Target, the heme-degrading monooxygenase HmoA from Microbacteriaceae: MPLEIAFIPVNGAHADRFAQAATVALTDIFPQAPGFIRGECRRGVERPDTFVLLLEWERLEDHTEGFVKSELFIRWVELTDGLIAGAPVVEHWESTSGRGSAEKALA

Starting binder, a 93-residue minibinder: GRELTRAEYEEKYGGEDYPSDAEVLKRMAERRMARIAREREEAVRRGKAKLSPGEIYHFTREEIREILLDLLDIWGRYIDAEDQVEEIVDALL

The two are predicted to dock like this:
Amino acid sequence: MPLEIAFIPVNGAHADRFAQAATVALTDIFPQAPGFIRGECRRGVERPDTFVLLLEWERLEDHTEGFVKSELFIRWVELTDGLIAGAPVVEHWESTSGRGSAEKALA
Amino acid sequence: GRELTRAEYEEKYGGEDYPSDAEVLKRMAERRMARIAREREEAVRRGKAKLSPGEIYHFTREEIREILLDLLDIWGRYIDAEDQVEEIVDALL
């Protein structure tokens, strides 16, 4: 289950509008894509003109062949049209370990 | 991850037509053109512009080409359709 990490340049003047668009996409667009598992969007602290979109997919091909060639991708492009300042940098990351949390030893 | 064959893609994604990168780019441009036309309509309705219907809904070859090139500048890592720009312009005129 790869994690897609997309680094999206967004001018600060568009930051609030982009965050709103990302929220809509996370509720109405990405969940409809075959193989989508979960996602979130965050704004850079050190680089506030960069957002990261974190999307977990069942398979790499669900993003790279399924989503990007779908009407859902076109809706994402339309939703963010005029807000993105340059080409996103997209990488895919595989899990190398289990997952941990602060909630432990309460059982 | 390996690339899916066409048969595997159709099985996984429900057998819908699998659009080419050129078709995806064309659809992206159509949506931007529709958005621009809506903005032109709104500007006329609010009295901020005086445009004829031709100026609202018609796009020149040069305007369409600029839309396609701008979309490729942002999204070209996801789609590979640079060699088909003029064909797409022709389809959208």

The site was a largely helical face of the target, where a hydrophobic patch of Val68, Phe73, Ile74, Trp76, Val77 and Ile84 was bordered by Lys69 and the acidic Glu71, Glu78 and Asp81. The binder's second and fourth helices covered the patch, and arginines on the second paired with the acids. Every structure and binding effect described here was computed, not measured.

Each trial edited the best design so far, called the baseline, and was compared with it.

## Trial 1: Positions 3 and 73

E3R and D73N were made together. The binder's Glu3, in the N-terminal loop, had no stable contact, and Asp73, in the fourth helix, only grazed the target's Ala87.

The pair increased predicted affinity and became the baseline. Arg3 found no lasting partner, and Asn73 still only brushed Ala87. Shedding negative charge may have suited this acidic target, but the two effects could not be separated here.

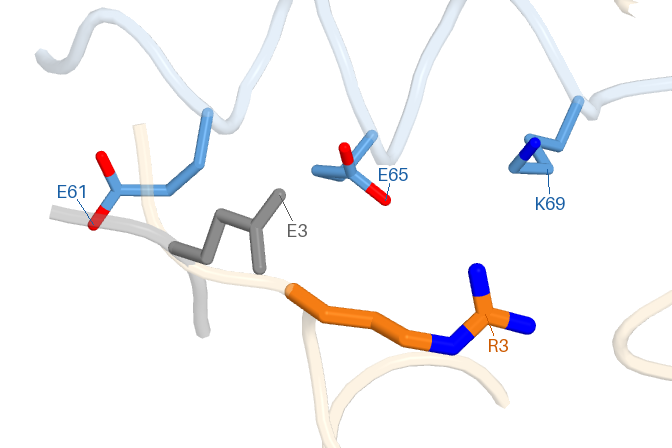
E3R near the target's Glu61, Glu65 and Lys69, with the old side chain gray, the new one orange and target residues blue. Only one of the repeated predictions is pictured each time, with dashes for its possible hydrogen bonds; the description keeps to bonds found in a majority of the models.

## Trial 2: Position 3

R3E returned the binder's contact-free Arg3 to glutamate while keeping Asn73.

Predicted binding was worse, so Arg3 stayed. Glu3 made no contact either. This reversal suggested that arginine had contributed to the earlier gain, perhaps through long-range attraction.

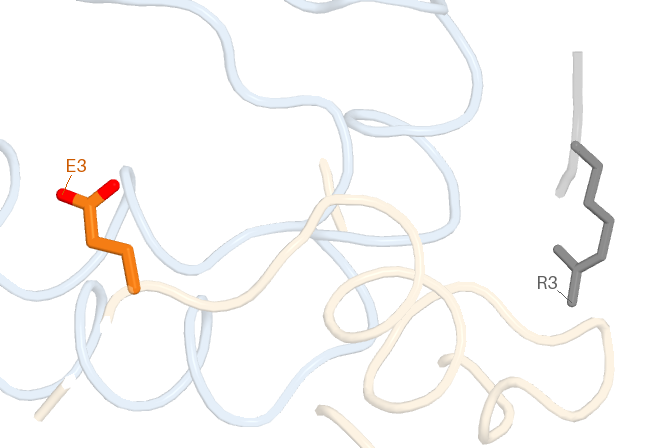
R3E, with no target residue near enough to draw.

## Trial 3: Position 3

R3P replaced the same unpaired arginine with proline.

The edit was expected to lower affinity and was dropped. Pro3 only skimmed the target's Arg59. Since neutral and acidic replacements both fell short, the arginine itself seemed useful, though no contact showed why.

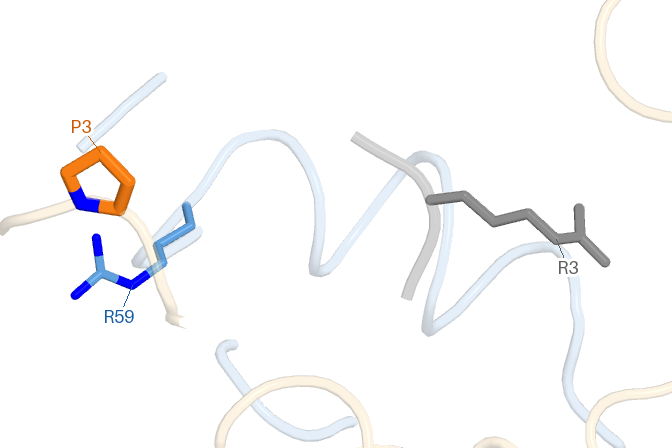
R3P beside the target's Arg59.

## Trial 4: Positions 16 and 18

E16R and Y18H changed the loop after the binder's first helix. Glu16 had no regular partner, while Tyr18 lay against the target's Lys69.

Modelled affinity declined, and the baseline stood. Arg16 remained free, and His18 kept the packing and hydrogen-bonded to the Lys69 backbone. However, the binder's Asp21 lost its salt bridge to Lys69, and its Ile74 left the target's Ile84. Those losses may have outweighed the new bond.

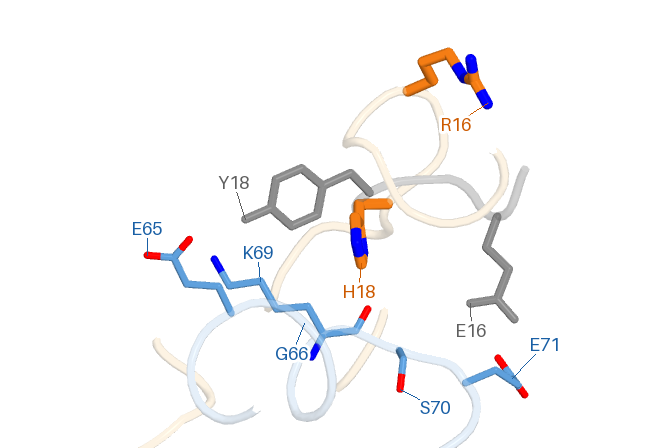
Y18H and E16R near the target's Gly66, Lys69, Ser70 and Glu71.

## Trial 5: Position 74

I74W enlarged a residue of the binder's fourth helix that rested on the target's Ile84 and Pro88.

The computed effect on binding was strongly negative, and the edit was discarded. Trp74 reached Ile84, Ala85 and Gly86, while the binder's neighboring Trp75 gained the target's Pro88 and lost Trp76. The bulky ring probably disturbed how the helix sat on the patch.

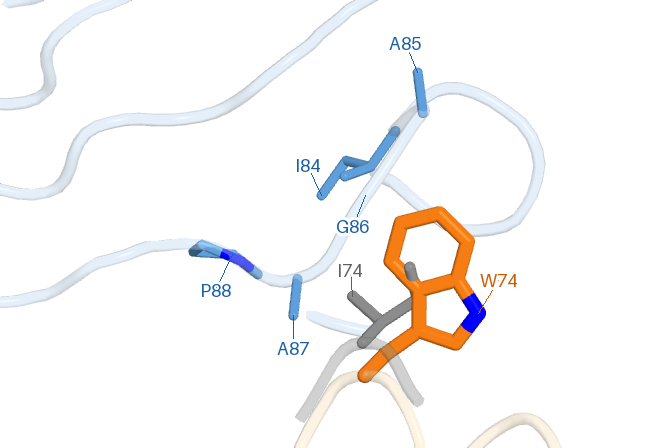
I74W along the target loop from Ile84 to Pro88.

## Trial 6: Position 52

S52K added a positive charge at a binder loop position that did not engage the target.

The predicted association was essentially unchanged, so Ser52 stayed. Lys52 also touched nothing on the target, suggesting that extra positive charge did not help just anywhere.

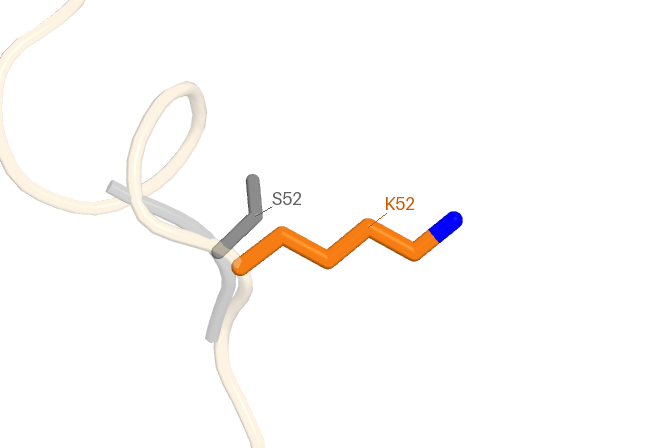
S52K, with no target residue in drawing range.

## Trial 7: Position 2

R2K exchanged one basic residue for another in the binder's N-terminal loop, where Arg2 had no persistent contact.

The change decreased predicted affinity and was rejected. Lys2 was equally unpaired, so neither contacts nor net charge explained the result.

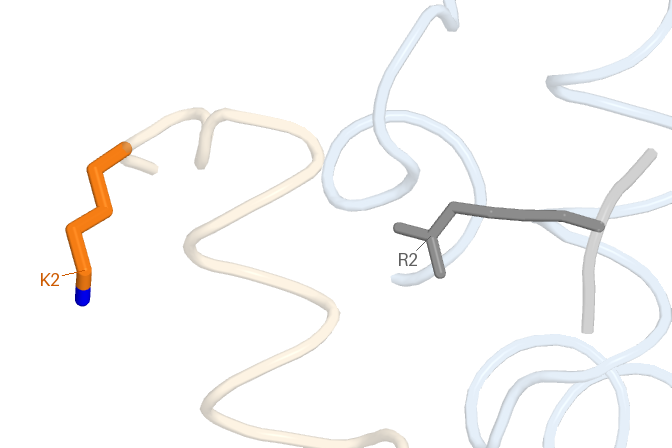
R2K, with no target residue close enough to show.

## Trial 8: Positions 24 and 32

V24W and R32H altered the binder's second helix. Val24 touched the target's Ile74, and Arg32 formed a salt bridge with Asp81.

Predicted binding was roughly equivalent, and neither edit was kept. Trp24 spread across the target's Phe73, Ile74 and Val77, while His32 held Asp81 through a hydrogen bond. The binder's Asp21 lost its bridge to Lys69. Broader packing may have offset weaker charge pairing.

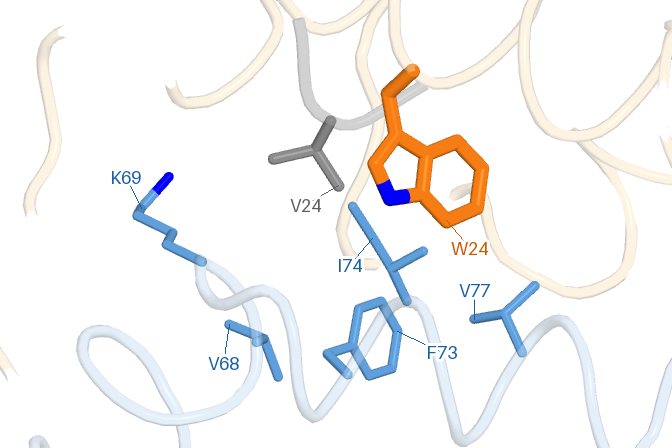
V24W against the target's Phe73, Ile74 and Val77.

## Trial 9: Positions 3 and 75

R3T and W75I came together. The binder's Arg3 had no fixed partner, whereas Trp75, in the fourth helix, spanned the target's Phe73, Trp76, Val77 and Ile84.

The pair was expected to lower affinity sharply and was abandoned. Thr3 made no contact, Ile75 retained only Phe73, and the binder shifted on the target, its Tyr78 losing Phe73. Isoleucine was probably too small to cover the patch, although replacing Arg3 had been costly before and may have contributed.

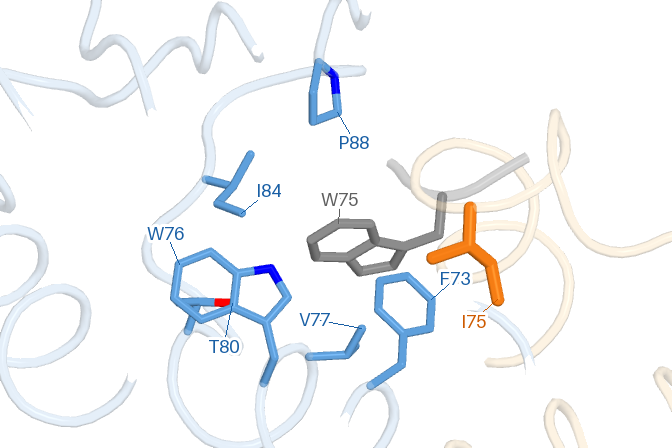
W75I facing the target's Phe73, Trp76, Val77 and Ile84.

## Trial 10: Positions 9 and 21

Y9A and D21Q changed the binder's first and second helices. Tyr9 leaned on the target's Ser70, and Asp21 paired with Lys69.

Modelled affinity fell, leaving the baseline in place. Ala9 and the binder's Glu10 now met the target's Pro34, while Gln21 had no stable contact. Losing the aromatic ring, the salt bridge or both could have been responsible.

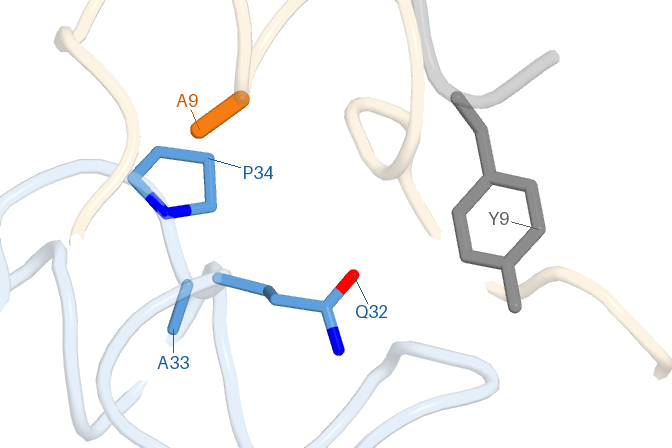
Y9A near the target's Gln32, Ala33 and Pro34.

## Trial 11: Position 19

P19F edited the loop leading into the binder's second helix, where Pro19 held no lasting contact.

The computed outcome was positive for binding, and this design became the baseline. Phe19 packed against the target's Ser70, Glu71 and Ile74 and formed a backbone-to-backbone hydrogen bond with Lys69. The binder's Tyr13 also bonded to the backbone of Glu61 and Asp62, although the fourth helix lost some packing.

Proline lacks a backbone amide hydrogen and restricts loop shape. Phenylalanine probably helped both by freeing the backbone and by supplying a broad nonpolar surface.

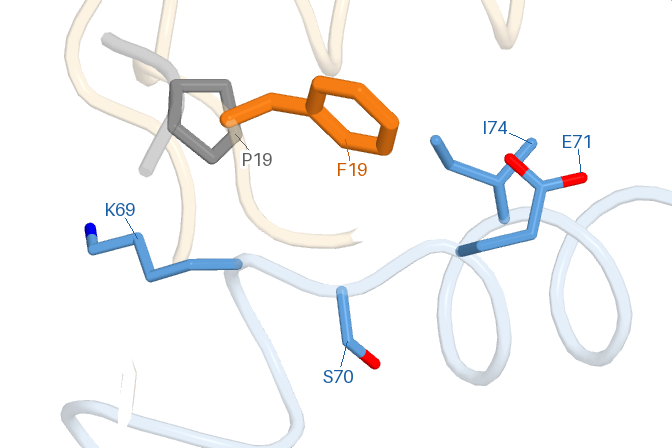
P19F beside the target's Lys69, Ser70, Glu71 and Ile74.

## Trial 12: Positions 12 and 19

K12N and F19A were combined. The binder's Lys12, in the first helix, paired with the target's Asp62 but sat near the like-charged Arg59. Phe19 gripped the stretch from Lys69 to Ile74.

The edits greatly weakened the predicted association and were dropped. Neither new residue held a contact, the binder moved, and its Tyr13 lost its backbone bonds to the target. Alanine has an amide hydrogen, so that feature alone seemed insufficient without a sizable side chain, though K12N may have shared the blame.

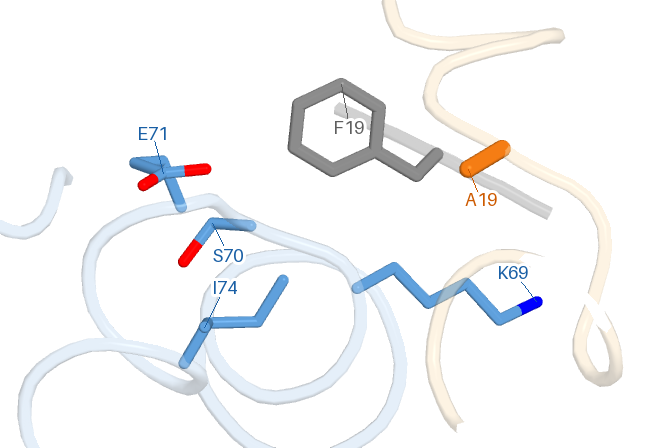
F19A near the target's Lys69, Ser70, Glu71 and Ile74.

## Trial 13: Positions 4 and 17

L4R and D17E changed two binder loops. Leu4 rested on the target's Arg59 and Glu61, and Asp17 shared a backbone hydrogen bond with Glu71.

Predicted affinity was little altered, and the baseline remained. Arg4 formed a salt bridge with Asp62 but lay close to the positive Arg59, and Glu17 only brushed the target. The binder's Lys12 and Tyr13 lost bonds to Asp62, so the new bridge seemed to replace interactions rather than add to them.

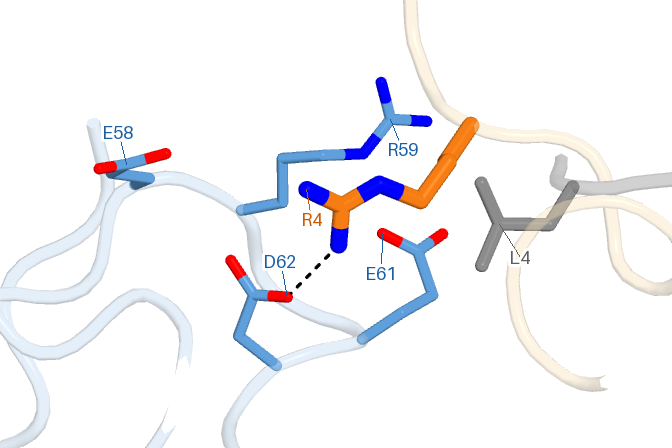
L4R among the target's Glu58, Arg59, Glu61 and Asp62.

## Trial 14: Position 41

E41R reversed a charge farther along the binder's second helix, where Glu41 had no target partner.

Predicted binding was comparable, so Glu41 stayed. Arg41 was also unengaged, probably too distant for its charge to matter. The binder's Tyr13 lost some contact with Glu61 and Glu65 at no evident cost.

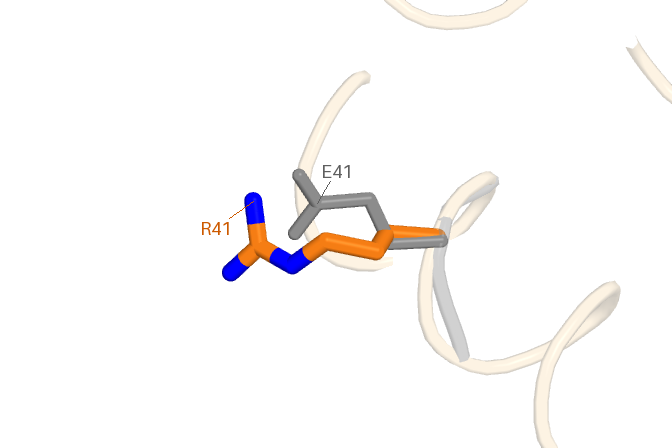
E41R, with no target residue near enough to appear.

## Trial 15: Position 28

M28I introduced a branched side chain in the binder's second helix, where Met28 touched the target's Val77.

The edit was expected to leave affinity intact and was not adopted. Ile28 contacted the target's Ile74 as well as Val77. Either hydrophobic side chain apparently served at this spot.

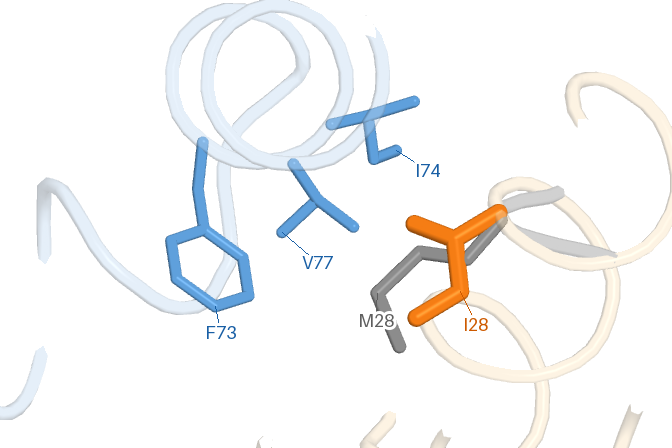
M28I next to the target's Phe73, Ile74 and Val77.

## Trial 16: Positions 13 and 19

Y13N and F19L replaced two binder aromatics. Tyr13 hydrogen-bonded to the target's Glu61 and Asp62 and covered Glu65 and Gly66. Phe19 held Lys69, Ser70, Glu71 and Ile74.

Modelled affinity held steady, and the baseline was retained. Asn13 made no stable contact, and the binder's Lys12 lost its bridge to Asp62. Leu19, however, kept the backbone bond to Lys69 and packed against Lys69 and Ser70. Leucine seemed large enough to anchor the loop, and the contacts of Lys12 and Tyr13 looked dispensable here.

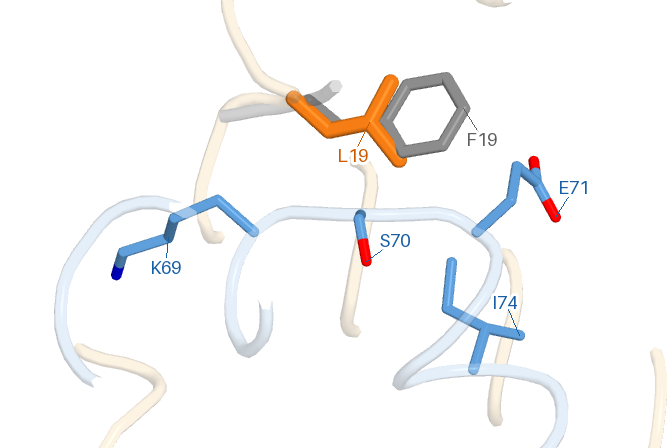
F19L alongside the target's Lys69, Ser70, Glu71 and Ile74.

## Trial 17: Positions 19 and 91

F19P restored proline where the binder's Phe19 had bonded to Lys69 and packed nearby. A91E added an acid at a fifth-helix position with no target contact.

The computed outcome was strongly negative, and both edits were rejected. Pro19 merely grazed the target's Glu71, Glu91 stayed free, and the binder's Tyr13 lost its backbone bonds to the target. Regained fourth-helix packing did not compensate. Given the effect of P19F alone, proline was the likely main cause, though Glu91 may have added to it.

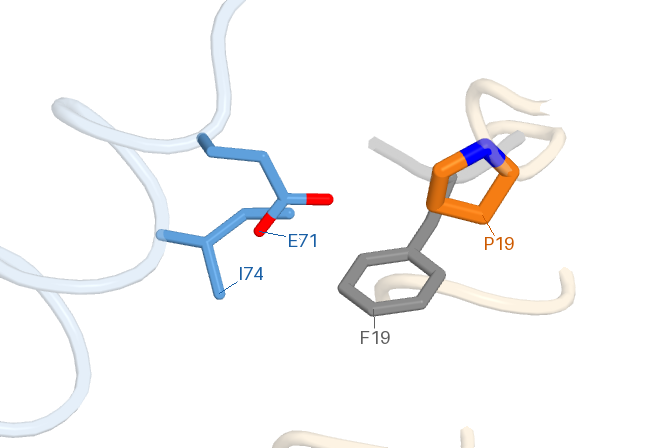
F19P near the target's Glu71 and Ile74.

## Trial 18: Positions 7 and 80

A7R and D80N made the binder more positive at two positions without target partners, in the first helix and the loop after the fourth.

The predicted association barely changed, and neither edit was kept. Both new residues remained unengaged, again suggesting that net charge alone was a poor guide.

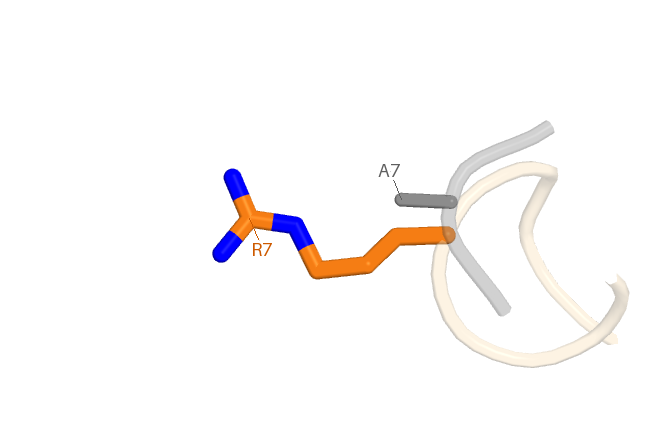
A7R, with no target residue close enough to draw.

## Trial 19: Positions 21 and 32

D21N and R32K edited two salt bridges from the binder's second helix, Asp21 to the target's Lys69 and Arg32 to Asp81.

Predicted affinity stayed about the same, so the baseline held. Lys32 preserved its bridge, while Asn21 only brushed Lys69, and hydrophobic contacts rose in some places and fell in others. Lysine appeared an adequate substitute, and the Asp21 bridge did not seem essential.

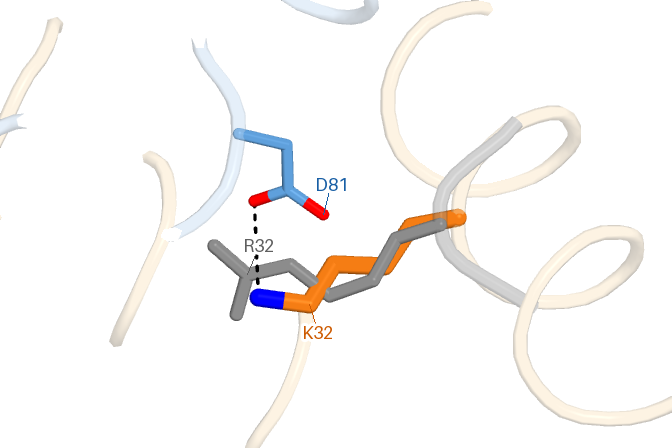
R32K beside the target's Asp81.

## The resulting design

The best design came from trial 11 and carried E3R, P19F and D73N. It was predicted to bind far better than the starting binder, with a confidently modelled interface.

Final binder: GRRLTRAEYEEKYGGEDYFSDAEVLKRMAERRMARIAREREEAVRRGKAKLSPGEIYHFTREEIREILLDLLNIWGRYIDAEDQVEEIVDALL

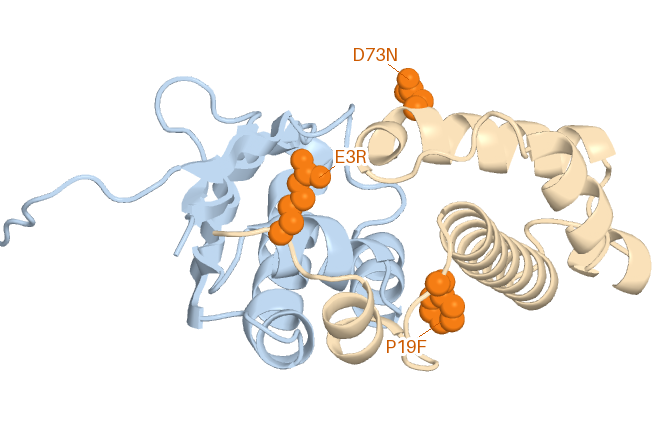
The whole final complex, with the target pale blue, the binder pale orange and side chains that differ from the start as orange spheres.

The predictions favored two hydrophobic anchors on the binder. One was a sizable residue at position 19, phenylalanine or possibly leucine, with its backbone bonded to the target's Lys69. The other, inferred from a paired edit, was Trp75 across Phe73, Val77 and Ile84. Nonpolar residues at binder positions 24 and 28 and Tyr78 completed the packing.

Around this core, the binder's Arg27, Arg31, Arg32 and Arg35 met the target's Glu71, Glu78 and Asp81. Of these, only position 32 was varied, and it appeared tolerant. The predictions also favored arginine at binder positions 2 and 3, for reasons the contacts left unclear, but gave no reward for positive charge at other outlying positions. They argued against proline or alanine at position 19, tryptophan at position 74 and a smaller side chain at position 75.